Antibody Fv variants against a Gordonia endonuclease

The target is an endonuclease from Gordonia: MAPSLFDNVIKWIRAGYPEGIPASDYPPLLALLTPLLSESEITDVVLGLALEHGTDTPATPERIRDAIHAVTEQSPSEDAIRQVSARLAAAGWPLTDHVKVSE

The starting Fv, with heavy (HC) and light (LC) chains each numbered sequentially: VH: EVQLVESGGGLVQPGGSLRLSCAASGFTFRHSYMNWVRQAPGKGLEWVGQIRIKSNDYTTHYAESVKGRFTISRDDSKNSLYLQMNSLKTEDTAVYYCARVRIFYNSSIDYWGQGTTVTVSS VL: DIVMTQTPLSLSVTPGQPASISCKSSQSLVDSFGTTELNWVLQKPGQSPQRLIYEVSNRDSGVPDRFSGSGSGTDFTLKISRVEAEDVGVYYCMQDKDDLTFGQGTKLEIK

The predicted pose of the binder on its target:
Amino acid sequence: MAPSLFDNVIKWIRAGYPEGIPASDYPPLLALLTPLLSESEITDVVLGLALEHGTDTPATPERIRDAIHAVTEQSPSEDAIRQVSARLAAAGWPLTDHVKVSE
Amino acid sequence: EVQLVESGGGLVQPGGSLRLSCAASGFTFRHSYMNWVRQAPGKGLEWVGQIRIKSNDYTTHYAESVKGRFTISRDDSKNSLYLQMNSLKTEDTAVYYCARVRIFYNSSIDYWGQGTTVTVSS
Amino acid sequence: DIVMTQTPLSLSVTPGQPASISCKSSQSLVDSFGTTELNWVLQKPGQSPQRLIYEVSNRDSGVPDRFSGSGSGTDFTLKISRVEAEDVGVYYCMQDKDDLTFGQGTKLEIK
């Protein structure tokens, strides 16, 4: 069985953030993930990376769900999204289909 | 301390059934893909199958040699992995290991249990 | 299925001497992300398997630096620079790019 998009997303984020994801990068990262993964999958990605790497992030499913909704209602700046996209692209993430165009 | 403890092995006749369990502790079980790997006496390692996590709808995949006869399941509330083995054959005789993948750390098996022995003979 | 072929299947080494084990895969182990999904596993006598090396060359925690992995694509090598008595056991290469498959194993003995 070949890797799923879920598995590839995890690898891309780990490669782009080998030392963990800084708090300021979570909103643009969530914005990049919402067109790709379900809310449940995004919640697991954020929680799993925080627990496995020991980062200082909001660690409850409720807080992550609230953050996903906040990003969906008001997108982070295009510049913040591009900076996170560029970091992930340097790690091998194919970029063109990941940026939300209307929000 | 990380632990994976298999149980439920024993002697069973061809055509019979057996259910193995694996009790996990010391890590976030619900965030790990879980595998069964077996080893026939005096032989090498053979992958049996994998079960993924809840957000992947607990999808499973199996080696061709066991497909249709074996079913992997998990109960994240009990930190437990299961292998239901039906229509057993003598070639299923092996030590069965459960093995974890911490998908958020790296993508390969990083811990193996002690194993439980299944003997299928008439 | 991706077939993994190890050579040699048995190896007898004088203590302090180097050892080398080859593993060849029937297909490239480079995944769509660019990661090479080749691992080395050791099973010491009477013990469960344990991971030694993941992603070709990364030693697992607690693995001595006399173990090294190398290779690319379909051809991989595990080297032990100076074999010690505690290194006896069966060494397996394993791919996890598409399902999981193991090589046949290489039994390392001290002569």

All structures and effects on binding described here are computed predictions, not laboratory measurements.

Round 1 tests HC Y105K, which is predicted to boost binding. Like the tyrosine, the lysine in CDR-H3 lies against target E52 and makes a backbone hydrogen bond to target R14. A positive side chain may suit the acidic E52 better, although no salt bridge appears. The gain comes even as HC F104 loses touch with target E52 and H53, and HC S55 packs less against target D44. The mutation enters the parent sequence.

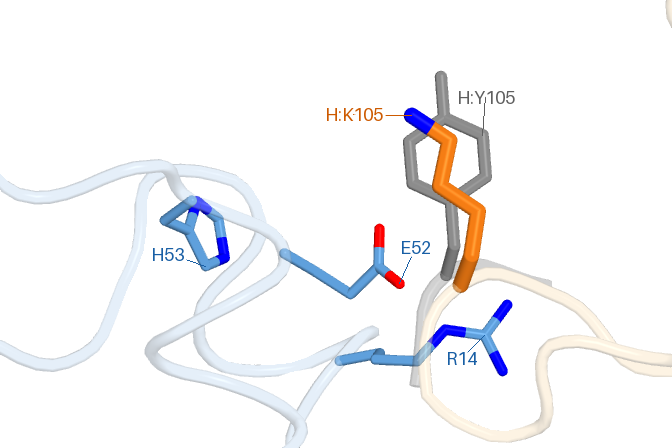
HC Y105K near target R14, E52 and H53, with the old side chain in gray, the new one in orange and target residues in blue. The close-ups each come from a single predicted structure, whose polar contacts are dashed; some don't hold up in repeat predictions, and the text doesn't count them.

In round 2, with HC R52N, predicted affinity falls. The CDR-H2 arginine forms a salt bridge with target D7, which the shorter, neutral asparagine only grazes. New contacts elsewhere, including a salt bridge from HC R30 to target D44, apparently cannot make up for the lost charge pair. HC R52 stays.

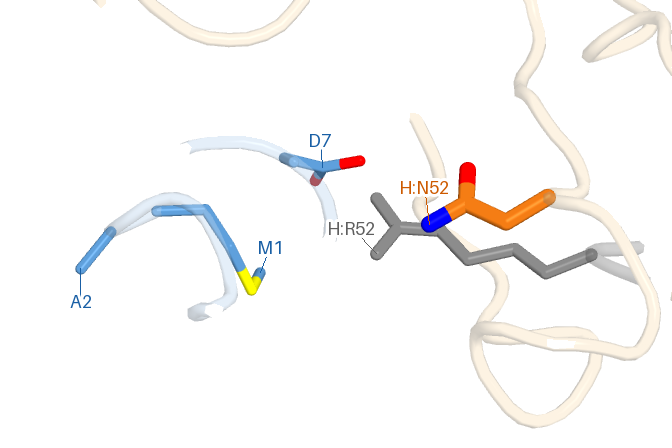
HC R52N with target M1, A2 and D7.

Round 3 combines HC F104Y/K105E with LC F33Y, and computed binding goes down sharply. The variant cannot be placed reliably on the target, so only the old contacts offer clues. HC F104 sits in a largely nonpolar patch of target F6, I10, D44, V45, G48 and L49, where a hydroxyl may fit poorly, and a glutamate at HC 105 could repel target E52. No single mutation can be blamed, and none is kept.

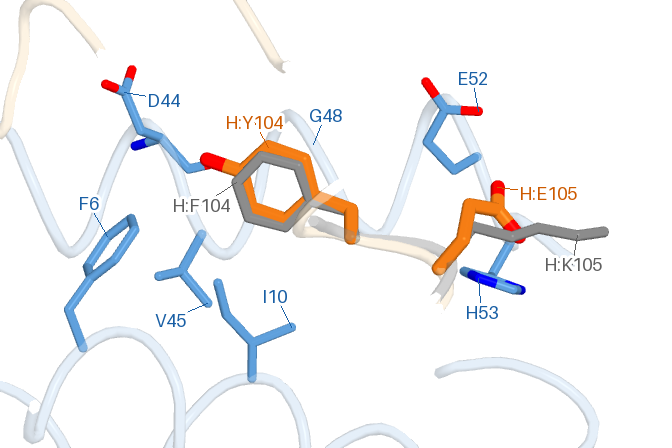
HC F104Y/K105E with target F6, I10, D44, V45, G48, E52 and H53.

Round 4 tries HC Y33D and leaves predicted binding essentially unchanged. The CDR-H1 tyrosine rests against target D7 and hydrogen-bonds to it, whereas the aspartate makes no lasting contact. Other residues may compensate: HC N56 gains hydrogen bonds to target S4 and D7, and HC R30 pairs with target D44. The parent sequence keeps its tyrosine.

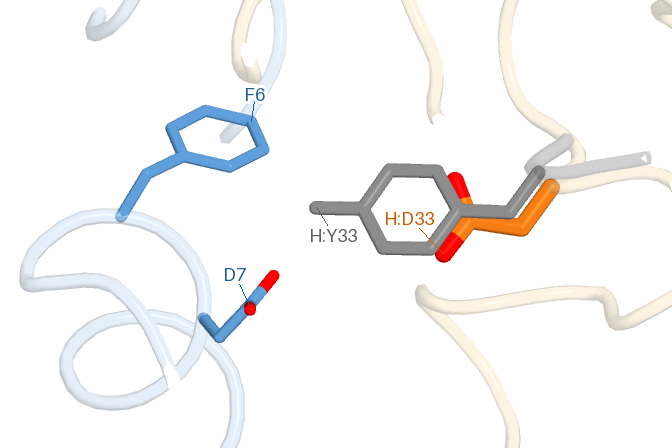
HC Y33D beside target F6 and D7.

With HC R102K in round 5, predicted affinity holds about steady. Arginine and lysine both form a salt bridge from CDR-H3 to target E52, which suggests that the contact does not depend on the shape of the guanidinium group. The mutation is not carried forward.

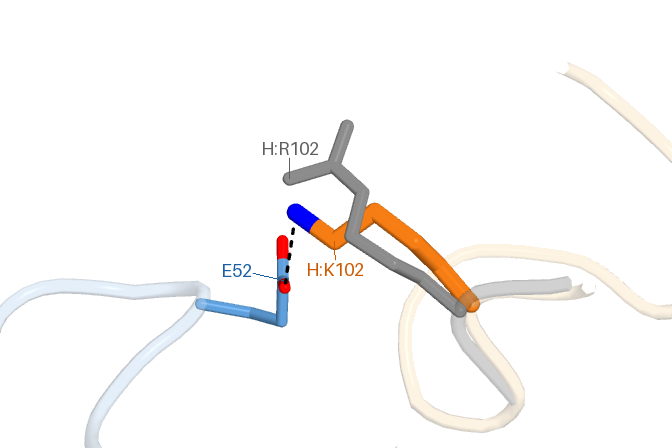
HC R102K beside target E52.

Round 6 introduces HC Y33Q, which is expected to reduce affinity. Glutamine gives up the tyrosine's contacts with target D7, just as aspartate does, and HC N56 again bonds to target S4 and D7. This time, however, HC R30 gains no salt bridge to target D44. That may be what separates the variants, since losing the tyrosine cannot by itself explain their different outcomes. HC Y33 remains.

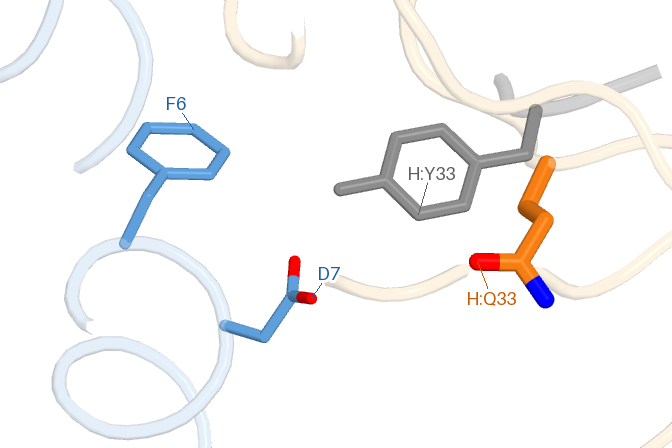
HC Y33Q beside target F6 and D7.

For round 7, HC S55E/N56H joins LC T35A, and predicted binding is greatly reduced. In the parent sequence, HC S55 in CDR-H2 touches target E41 and hydrogen-bonds to target D44, while HC N56 and LC T35 merely brush target F6 and K11, respectively. No dependable bound arrangement emerges for the variant. Repulsion between the new glutamate and the acidic target residues is plausible, but its effect is not isolated. The set is dropped.

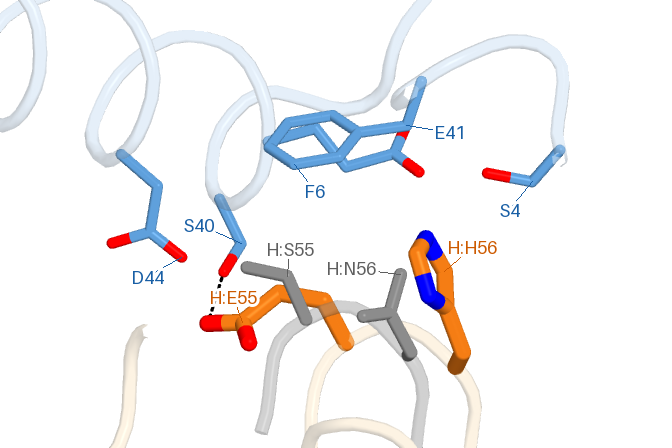
HC S55E/N56H with target S4, F6, S40, E41 and D44.

Round 8 makes the mutation LC F33V, and predicted affinity rises. Valine in CDR-L1 lies against target K11 and W12 as phenylalanine does, so these contacts need no aromatic ring. Next to it, LC S32 gains a hydrogen bond to target N8, perhaps because the smaller side chain lets the loop settle against the helix. LC V33 becomes part of the parent sequence.

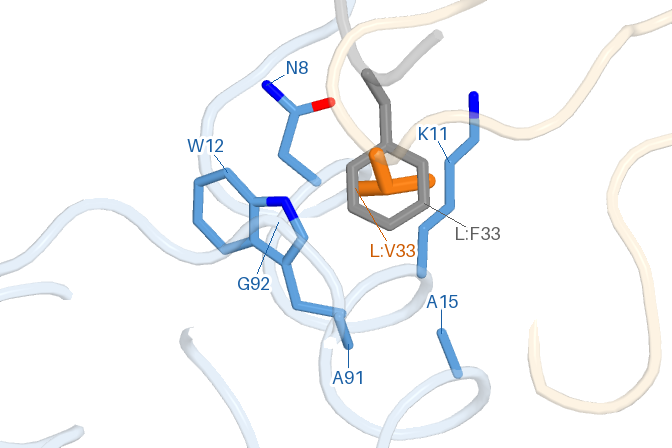
LC F33V with target N8, K11, W12, A15, A91 and G92.

Round 9 brings HC H31L/R102N/N106S, a combination expected to enhance affinity. In CDR-H1, leucine retains the histidine's contact with target L47 and also reaches target D44. HC N102 replaces the salt bridge to target E52 with a hydrogen bond, and HC 106 stays at the fringe of target R14. Elsewhere, HC R30 forms a salt bridge with target D44 and HC W47 meets target M1. A closer fit of CDR-H1 could account for the gain, but the credit belongs to the set, which is carried forward whole.

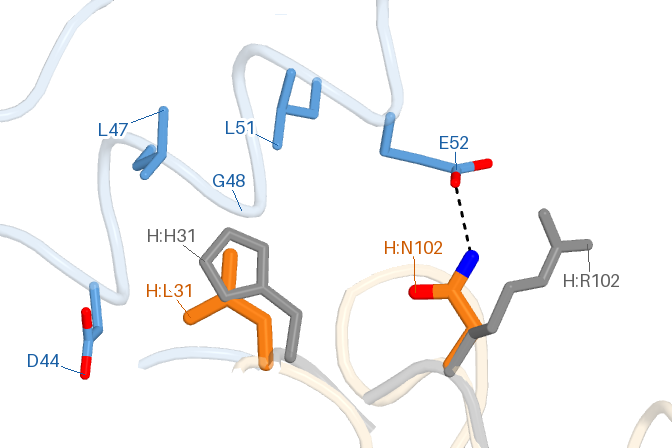
HC H31L/R102N with target D44, L47, G48, L51 and E52.

In round 10, HC I103L leaves computed binding about level. Isoleucine in CDR-H3 contacts target I10, and leucine touches target F6 as well. Either aliphatic shape seems adequate for this hydrophobic surface, and the parent sequence retains isoleucine.

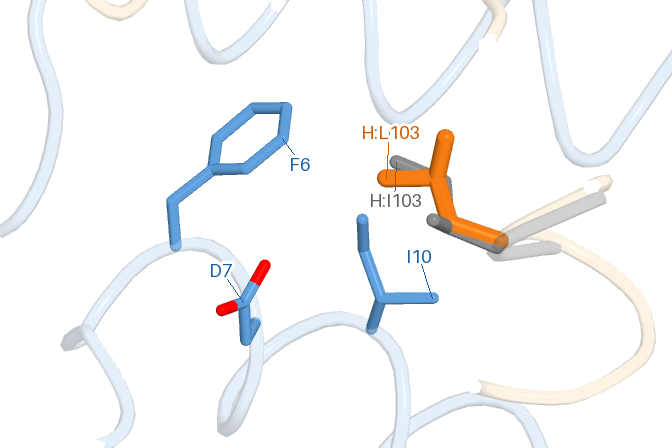
HC I103L near target F6, D7 and I10.

Round 11 pairs HC R30G/Y33N with LC V33T and is predicted to diminish binding. Glycine removes the salt bridge to target D44, and asparagine loses the tyrosine's hydrogen bond and packing with target D7. Threonine at LC 33 still meets target K11 and W12 but no longer N8. Any of these losses could contribute, and the mutations are set aside.

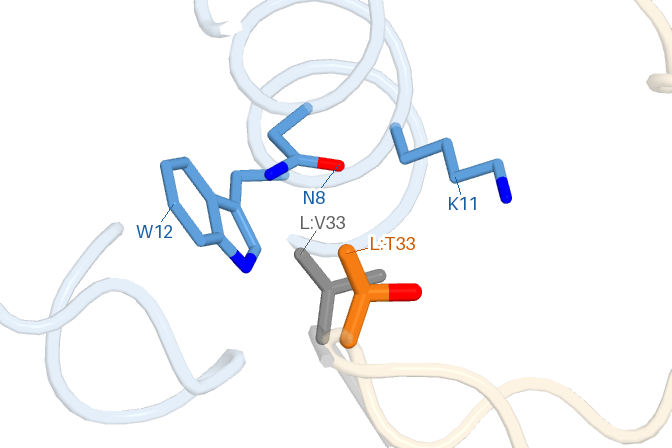
LC V33T near target N8, K11 and W12.

Round 12 tests HC N102Y, with little change in predicted affinity. The asparagine's hydrogen bond to target E52 gives way to a tyrosine that lies over target G48 and hydrogen-bonds to its backbone. Glycine leaves room for a ring on the helix surface, and the exchange appears roughly even. HC N102 is retained.

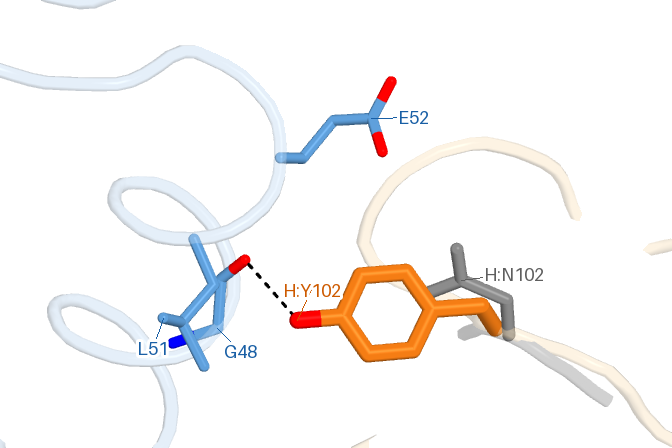
HC N102Y with target G48, L51 and E52.

After LC L100N in round 13, predicted binding is much the same. The CDR-L3 leucine touches target M1, while asparagine has no persistent partner. That methionine lies in a loop at the start of the chain, and this contact with it probably contributes little. The leucine stays.

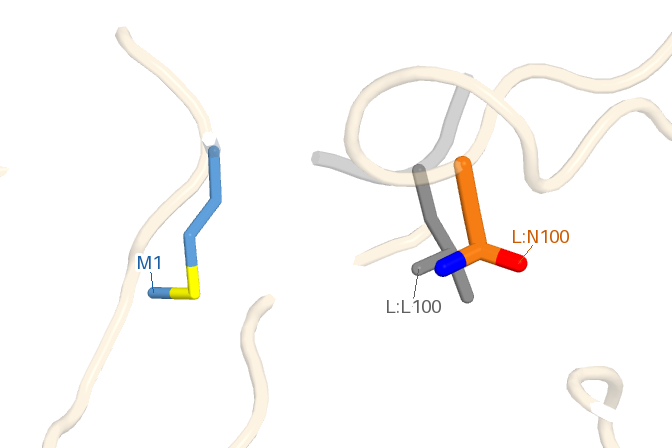
LC L100N beside target M1.

Round 14 introduces HC S55L, and predicted affinity falls steeply. Leucine keeps contact with target E41 and reaches target F6, but it cannot supply the serine's hydrogen bond to target D44. HC F104 also loses contact with target D44 while picking up E52. A bulky nonpolar group seems ill suited to this acidic spot. Together with round 7, this points to a preference for a small hydrogen-bond donor, and serine is kept.

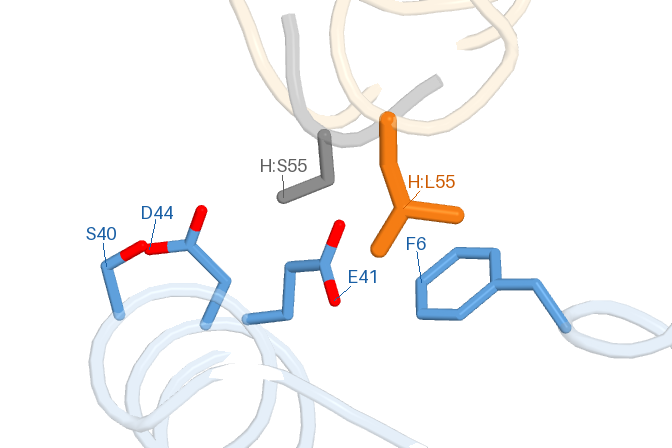
HC S55L with target F6, S40, E41 and D44.

With HC N35Y in round 15, computed binding hardly moves. The CDR-H1 asparagine has no stable contact with the target, and the longer tyrosine extends to target M1. As in round 13, packing around this methionine appears to count for little. The mutation is not adopted.

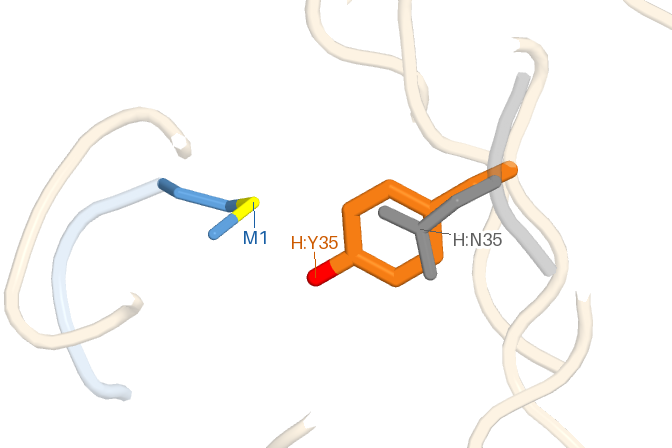
HC N35Y beside target M1.

Round 16 combines HC L31F/N56D with LC D31K, and computed binding goes down. HC F31 adds target G48 and L51 to the leucine's contacts, and HC D56 gains a hydrogen bond to target S4 while staying against F6. In CDR-L1, however, a salt bridge to target K11 is replaced by a close approach of positive charges, and LC E37 loses its own bridge to that lysine. HC K105 also loses its backbone hydrogen bond to target R14. The disruption around target K11 probably outweighs the added contacts, though the charge reversal is not tested alone. The parent sequence stands.

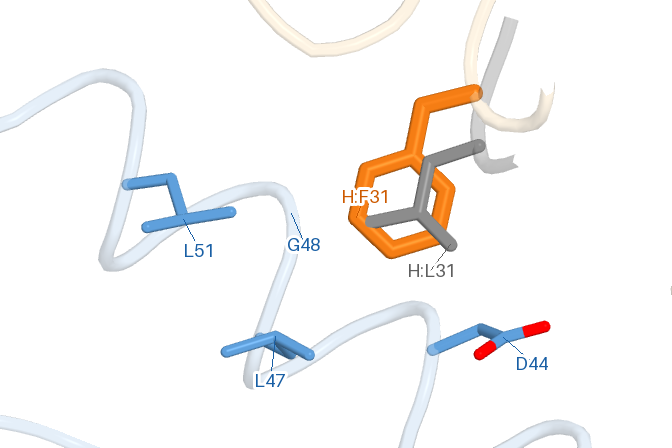
HC L31F with target D44, L47, G48 and L51.

The best design overall comes from round 9. It carries HC H31L/R102N/Y105K/N106S and LC F33V, and its predicted binding is greatly improved over the start, with a confidently modelled interface.

Its sequence is: VH: EVQLVESGGGLVQPGGSLRLSCAASGFTFRLSYMNWVRQAPGKGLEWVGQIRIKSNDYTTHYAESVKGRFTISRDDSKNSLYLQMNSLKTEDTAVYYCARVNIFKSSSIDYWGQGTTVTVSS VL: DIVMTQTPLSLSVTPGQPASISCKSSQSLVDSVGTTELNWVLQKPGQSPQRLIYEVSNRDSGVPDRFSGSGSGTDFTLKISRVEAEDVGVYYCMQDKDDLTFGQGTKLEIK

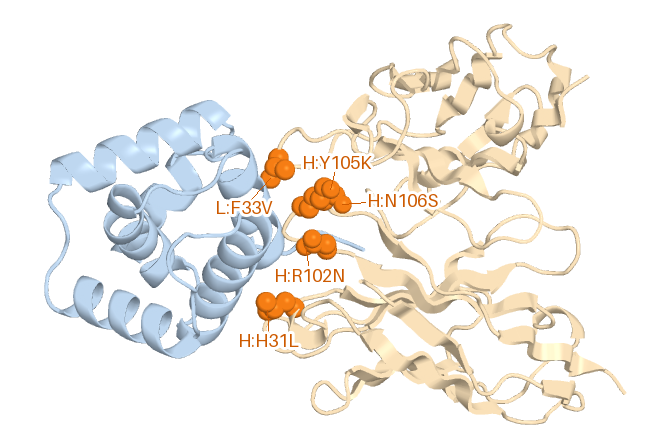
The whole final complex, with the target in pale blue, the binder in pale orange and side chains that differ from the start as orange spheres.

For this target, the predictions favor a hydrophobic center surrounded by complementary polar groups. HC F104 covers target I10, V45, G48 and L49, supported by isoleucine or leucine at HC 103 and by HC I53 against target F6. Around that center, single mutations most clearly support a small hydrogen-bond donor at HC 55 for target D44 and a positive side chain at HC 52 for target D7. They also favor lysine over tyrosine at HC 105 beside target E52, and valine over phenylalanine at LC 33 against target K11 and W12.

Combined mutations give more tentative support to HC R30 and L31 near target D44 and L47, and to an acidic LC 31 facing target K11. In the modelled complex, LC E37 and E55 supply further negative partners for target K11 and R14, respectively. HC 102 accepts varied side chains that can form a salt bridge or hydrogen bond, HC 33 fares better with tyrosine or aspartate than with glutamine, and extra packing around target M1 earns little.

The predictions argue against nonpolar bulk at HC 55 and against losing the charge at HC 52. Less directly, they warn against placing acidic side chains beside target E41, D44 or E52, or a basic one beside target K11. Across these variants, matching the local charge and hydrogen bonding does more for predicted affinity than simply touching more of the target.